Client: The target is the beta subunit of integration host factor, a DNA-bending protein from Gammaproteobacteria. What is the site like?

Consultant: It is a broad, largely hydrophobic surface of helices and strands, including an exposed strand edge.

Client: The target sequence is: MKKTDLILNLSDSSDLSKIDAKIAVEVILQELTQGIISGQGVEIRGFGGFYKKHRKARQGINPKTSERTQVDEKFVPFFKPGKLLKEIVNKA

The starting design, a 73-residue minibinder, is: SPPLVIELTEEEIREALAKQGMTAKELLEAIESVTEEDDDDDDDESIYKFVMKVLKKTRPFFPIIYKKILKRS

Predicted structure:
Amino acid sequence: MKKTDLILNLSDSSDLSKIDAKIAVEVILQELTQGIISGQGVEIRGFGGFYKKHRKARQGINPKTSERTQVDEKFVPFFKPGKLLKEIVNKA
Amino acid sequence: SPPLVIELTEEEIREALAKQGMTAKELLEAIESVTEEDDDDDDDESIYKFVMKVLKKTRPFFPIIYKKILKRS
């Protein structure tokens, strides 16, 4: 998945050059990514939010040995759509 | 510490949809496709790619999100 689609969208929708749009896309992707990684999250009220979700450790079974295998806990990113956005769609 | 918060108003949402020629229905369908296809990878590059996927599927809002994030900084 390439950044070019976002760069062109921003350049076409604003007075930014393609070079300035590329810089802006990089900054925004980094800000959102760091918000998730840090655990702070990024909330765009009306639109949605980017968050880190905790997945608990669990046990699985190794299919080659039939032995129980520990699957470690980890964090995964997720996006939650905003209430205002959903309300606008439902009323249209 | 508190989350990073920016806000889009109803007027901004409606204006973005009209300007980009996307209906609210099309946008909701795009959003639902992302929330249903969440990847389980946990490295930093996968998180970056997840953010990019969401922004691409919600492309009418990227110019407004840009203004809110960068002009606050």

Consultant: The structures and outcomes here all come from a predictive model, with no binding measured. Each candidate is compared with the reference, the best design so far. Substitutions are always in the binder, and the residues they touch belong to the target.

Client: Take Pro3 to Gly, Asp42 to Asn and Phe62 to Tyr. Loop residues Pro3 and Asp42 graze the target, while helical Phe62 rests against Leu6, Leu10, Val25 and Ile28.

Consultant: Predicted binding is about the same, so the reference stays. Gly3 and Asn42 hydrogen-bond to the backbones of Gln40 and Phe75, but Tyr62 keeps only Leu6. Gains and losses may cancel.

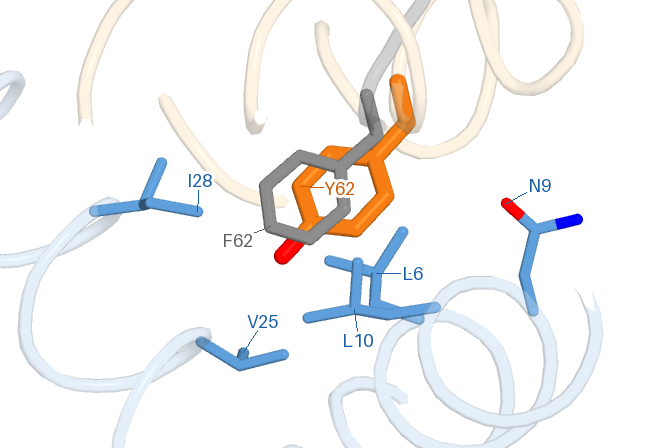
Phe62 to Tyr near target Leu6, Leu10, Val25 and Ile28, with the old side chain gray, the new one orange and target residues blue. In every panel, a dashed line is a polar contact in that particular model; some don't hold up in repeat predictions, and the text doesn't count them.

Client: What about Phe50 to Gln, Phe61 to Tyr and Phe62 to Met? All are helical; Phe50 covers Pro77, Phe78 and Phe79, Phe61 meets Phe47, and Phe62 has the same four partners.

Consultant: No real change in binding is predicted, and none is kept. Gln50 retains only Pro77 and Met62 only Ile28. Tyr61 holds Phe47 and adds a hydrogen bond to the Gly46 backbone, perhaps compensating.

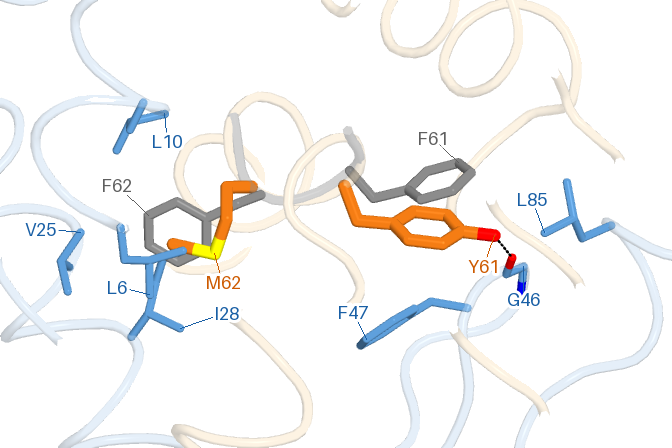
Phe62 to Met and Phe61 to Tyr, with target Leu6, Leu10, Ile28, Gly46 and Phe47.

Client: And Arg59 to Pro with Phe62 to Ile? Arg59 starts the binder's fourth helix, its backbone hydrogen-bonding to Asn9, near Phe62's hydrophobic patch.

Consultant: The pair is predicted to boost binding and enters the reference. Pro59 loses that bond and only brushes Leu10; Ile62 keeps Leu6, Leu10 and Ile28. Proline may steady the helix start, or isoleucine may fit better, but their effects cannot be separated.

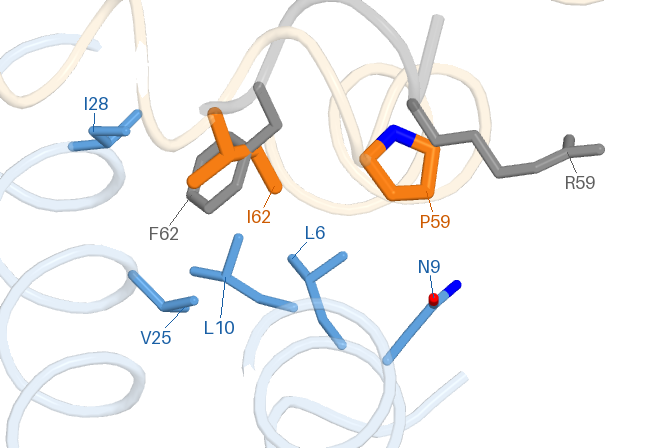
Phe62 to Ile and Arg59 to Pro, with target Leu6, Asn9, Leu10 and Ile28.

Client: Consider Leu4 to His and Leu8 to Trp, flanking the binder's strand. Leu4 touches Val42 and pairs backbones with Gly41 and Glu43; Leu8 touches Ile44 and pairs with Arg45.

Consultant: This candidate is predicted to bind more weakly and is dropped. His4 keeps those contacts, and Trp8 adds Phe47 but no longer pairs backbone to backbone with Arg45. Its bulk may disturb the strand, though burying polar histidine could also cost something.

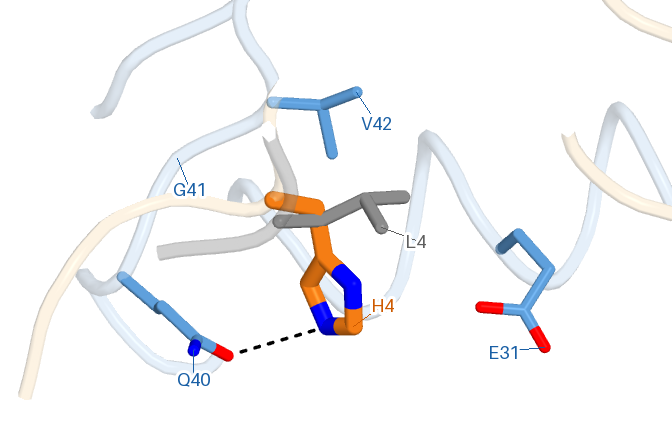
Leu4 to His, with target Glu31, Gln40, Gly41 and Val42.

Client: How about Pro59 to Phe with Tyr66 to Lys? Pro59 brushes Leu10, and Tyr66, on the same helix, lies across Ile23, Ala24, Val27 and Ile28.

Consultant: Together they are predicted to diminish binding, so neither stays. Phe59 reaches Ser13, but Lys66 contacts only Ala24. A flexible, charged side chain probably covers this nonpolar patch less well than a ring, although losing proline may contribute.

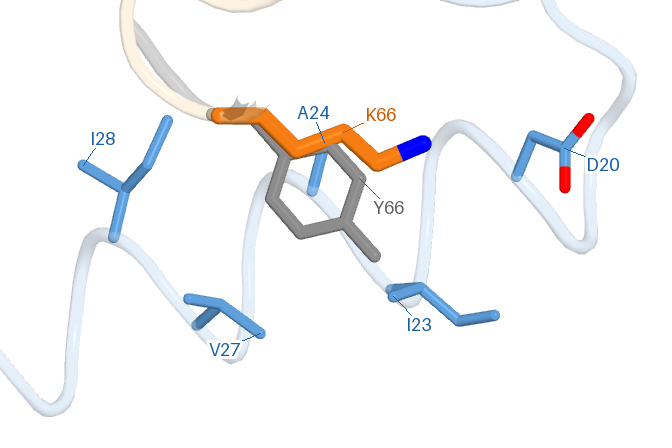
Tyr66 to Lys, with target Ile23, Ala24, Val27 and Ile28.

Client: Now Pro3 to Lys, Ile6 to Leu and Asp38 to Glu. Pro3 skims Gln40 and Gly41. Strand residue Ile6 touches Ile44 and pairs with Glu43 and Arg45, while Asp38, in a loop, has no lasting partner.

Consultant: This design is predicted to bind more tightly and becomes the reference. Lys3 lies against Gln40 and forms a salt bridge with Glu43, Leu6 preserves the strand contacts, and Glu38 remains free. The charge pair is a plausible reason, though it is not isolated.

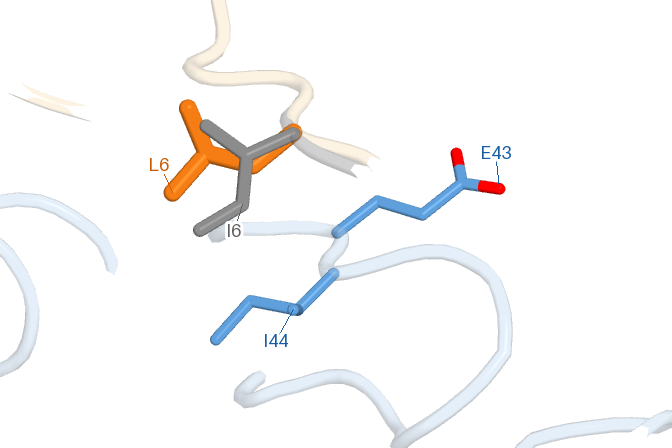
Ile6 to Leu, with target Glu43 and Ile44.

Client: What does Ile65 to Leu do? From the fourth helix, Ile65 touches Ile28, Ile44 and Phe47.

Consultant: It leaves predicted binding essentially unchanged and is not adopted. Leu65 keeps only Ile44, while the binder's Leu8 picks up Phe47, possibly making up the difference.

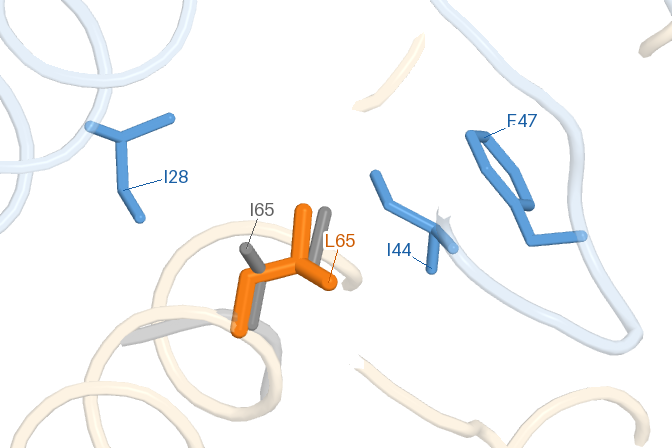
Ile65 to Leu, with target Ile28, Ile44 and Phe47.

Client: And Val5 to Ile, where the binder's strand lies against Arg45?

Consultant: Binding is predicted to hold level, so valine stays. Ile5 makes the same contact. Both branched side chains suit a strand, and the extra carbon finds no new partner.

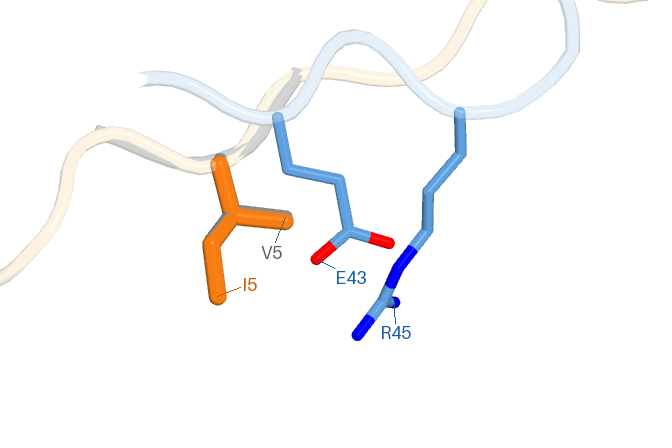
Val5 to Ile, with target Glu43 and Arg45.

Client: Suppose Val5 to Ile comes with Asp43 to Glu and Pro59 to Gln. Val5 meets Arg45, Asp43 in the third helix has no regular partner, and Pro59 grazes Leu10 and Ser13.

Consultant: Again predicted binding hardly moves, and the reference stands. Ile5 keeps Arg45, and Gln59 touches Leu6. The binder's Glu43 meets Phe75 and forms a salt bridge with Lys52, but its Lys3 loses the bridge to the target's Glu43, perhaps an even trade.

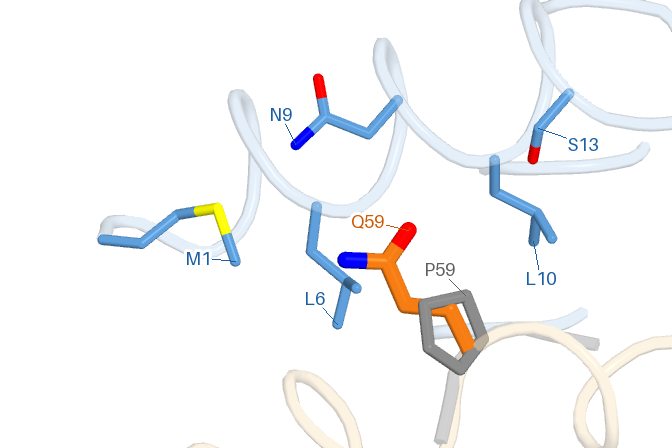
Pro59 to Gln, with target Leu6, Asn9, Leu10 and Ser13.

Client: What of Ser46 to Arg? Ser46 sits in the third helix without a consistent target contact.

Consultant: That substitution is predicted to boost binding and is carried forward. Arg46 reaches Pro77 and hydrogen-bonds to the Phe75 backbone, while the binder's Glu36 gains Val76 and a salt bridge with Arg55. These additions apparently outweigh having a like charge near Lys74.

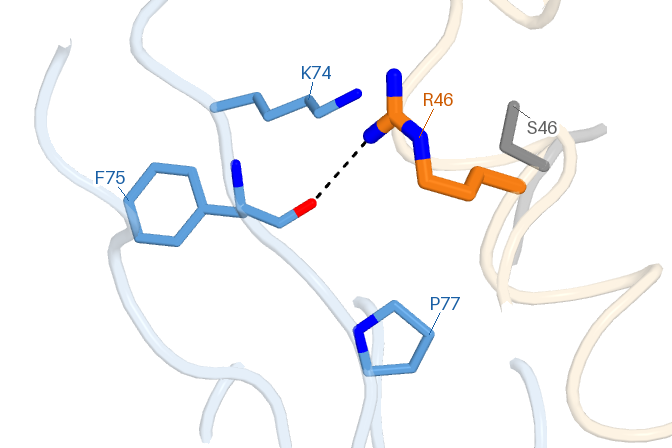
Ser46 to Arg, with target Lys74, Phe75 and Pro77.

Client: On that helix, take Val51 to Met and Val54 to Phe. Val51 touches Leu29 and Leu32, and Val54 touches the target's Phe50.

Consultant: The candidate is predicted to bind about as well, so neither is retained. Both keep their partners; Met51 adds the target's Phe50, and Phe54 adds Phe47 and Phe79. There seems to be room for larger hydrophobic groups, without a net benefit.

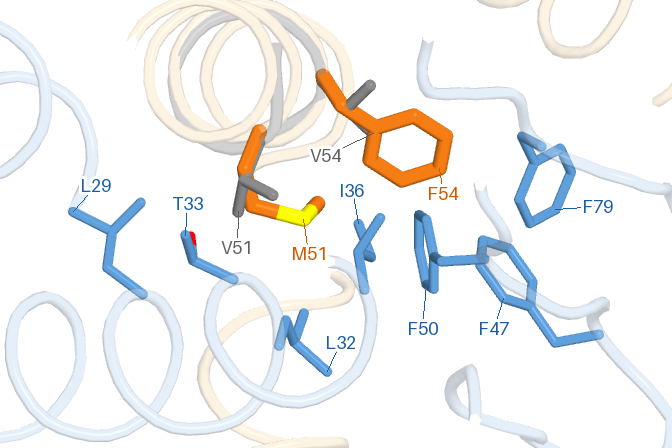
Val51 to Met and Val54 to Phe, with target Leu29, Leu32, Phe47, Phe50 and Phe79.

Client: What about Asp43 to Leu with Phe50 to Lys? The binder's Asp43 skims Lys74 and Phe75, and its Phe50 lies on Pro77 and Phe78.

Consultant: They are predicted to diminish binding sharply and are discarded. Leu43 meets Phe75, Lys50 keeps only Pro77, and the binder's Glu36 and Ile47 lose contacts nearby. Glutamine at 50 was tolerated in another combination, so a positive charge on this nonpolar surface is a likelier cause than losing the ring. Leu43 may share responsibility.

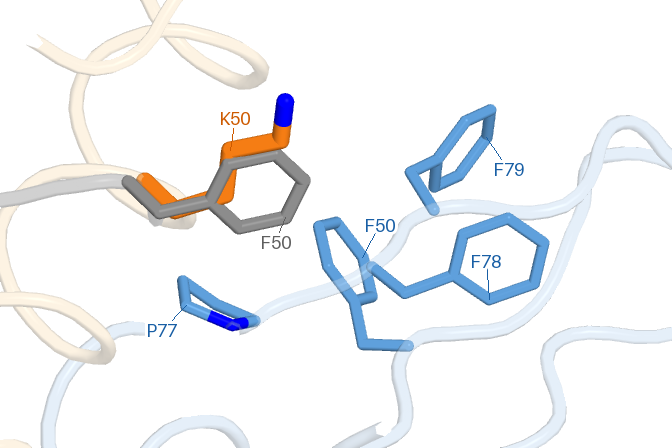
Phe50 to Lys, with target Pro77, Phe78 and Phe79.

Client: Consider Leu6 to Phe, Ile31 to Ala and Lys53 to Arg. The binder's Leu6 touches Ile44 and pairs with Glu43 and Arg45. In its helices, Ile31 meets Phe79 and Lys53 has no stable partner.

Consultant: This one is predicted to bind much more weakly, leaving the reference in place. Yet Phe6 keeps the pairing and adds Val42, Ala31 still meets Phe79, and Arg53 reaches Met1. These contacts do not explain the drop; crowding at 6 or a cavity at 31 is possible.

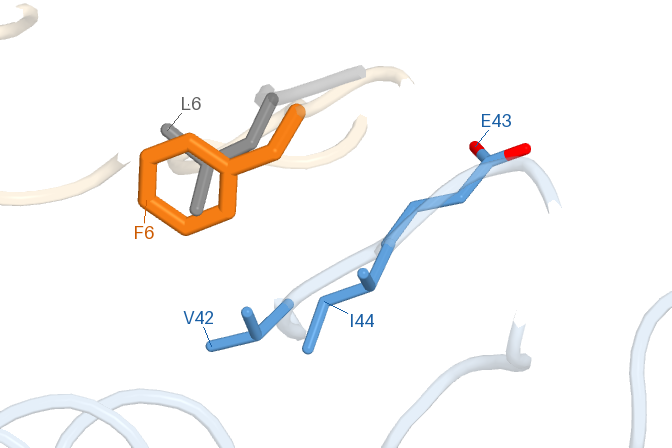
Leu6 to Phe, with target Val42, Glu43 and Ile44.

Client: And Leu6 to Glu with Ile69 to Val? Leu6 has those same strand contacts, and Ile69, in the fourth helix, touches Val27, Ile28 and Glu31.

Consultant: The pair is predicted to diminish binding greatly, so it is set aside. Glu6 loses its hold, and Val69 only grazes Val27 and Glu31. The binder's Lys3 replaces Leu4 in pairing with the target's Glu43, suggesting that the strand slips rather than bury a charge against Ile44. The smaller valine may add to the loss.

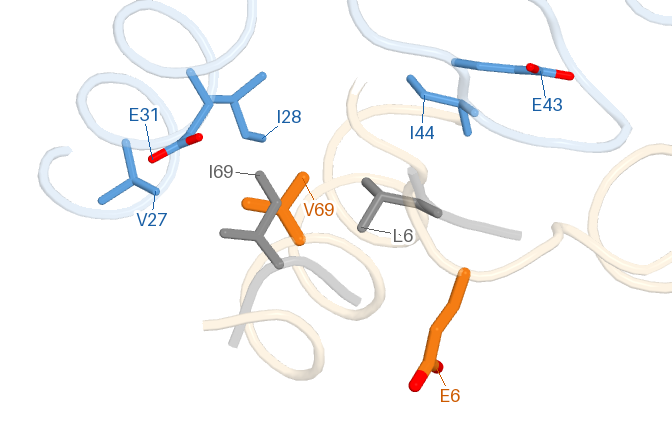
Ile69 to Val and Leu6 to Glu, with target Val27, Ile28, Glu31, Glu43 and Ile44.

Client: What happens with Pro2 to Phe and Glu36 to Asp, both in loops? Pro2 brushes Gln40, while Glu36 touches Val76 and forms a salt bridge with Arg55.

Consultant: Predicted binding is much the same, and the reference is unchanged. Phe2 also just brushes Gln40, and the shorter Asp36 loses both partners. That bridge therefore seems dispensable, so it probably does not explain the benefit of Arg46.

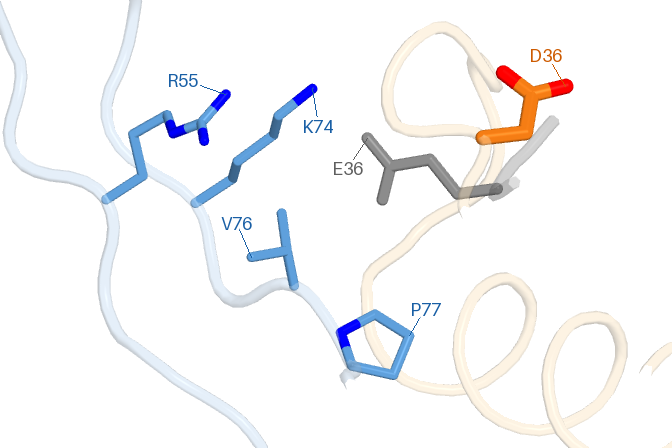
Glu36 to Asp, with target Arg55, Lys74, Val76 and Pro77.

Client: Take Lys3 to Pro, Leu6 to Ile and Ile62 to Phe, all starting residues. Lys3 touches Gln40 and Gly41 and bridges to Glu43, Leu6 pairs along the target strand beside Ile44, and Ile62 meets the target's Leu6 and Leu10.

Consultant: The design is predicted to bind far more weakly and is not kept. Pro3 retains Gln40 but loses the salt bridge, Ile6 keeps the strand contacts, and Phe62 adds Val25 and Ile28. At least one of the replaced residues evidently matters, and extra contacts need not mean a better fit.

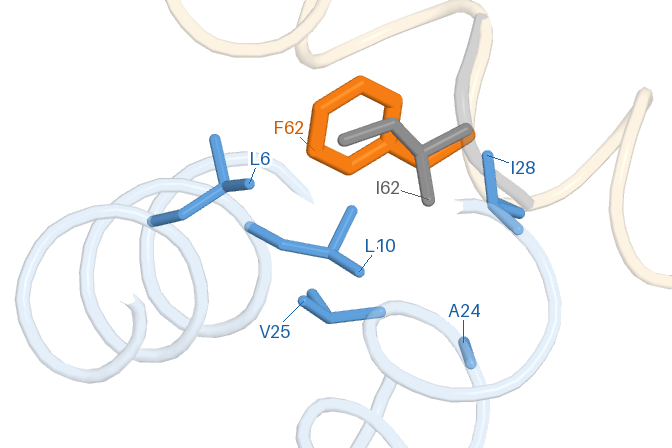
Ile62 to Phe, with target Leu6, Leu10, Val25 and Ile28.

Client: Which design is best overall?

Consultant: The one carrying Lys3, Leu6, Glu38, Arg46, Pro59 and Ile62. It is predicted to bind far more tightly than the start, with a confidently modelled interface.

Its sequence is: SPKLVLELTEEEIREALAKQGMTAKELLEAIESVTEEEDDDDDDERIYKFVMKVLKKTPPFIPIIYKKILKRS

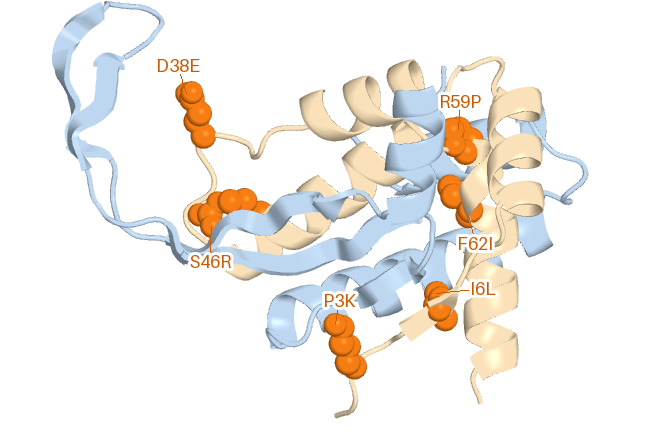
The whole final complex, with the target pale blue, the binder pale orange and side chains that differ from the start as orange spheres.

Client: What does this target want from a binder?

Consultant: The predictions favor a strand, binder residues 4 to 8, paired with the target's Glu43 and Arg45, with medium aliphatic side chains at 4, 6 and 8 against Val42 and Ile44. They also favor broad hydrophobic coverage: binder Ile47, Val51, Met52 and Leu55 around the target's Leu29 to Ile37, and Ile62, Ile65, Tyr66 and Ile69 over its Leu6, Leu10 and Ile23 to Ile28.

At the rim, the best-supported single gain is arginine at binder position 46, reaching Phe75 and Pro77. Lysine at 3, opposite Glu43, and Pro59 with Ile62 are favored within their combinations. Positions 2, 5 and 36 look forgiving, and 51 and 54 accept larger hydrophobic residues.

The predictions argue against charges at binder positions 6, 50 and 66, large rings at 6 and 8, and shrinking 31 or 69, although each warning comes from substitutions made together.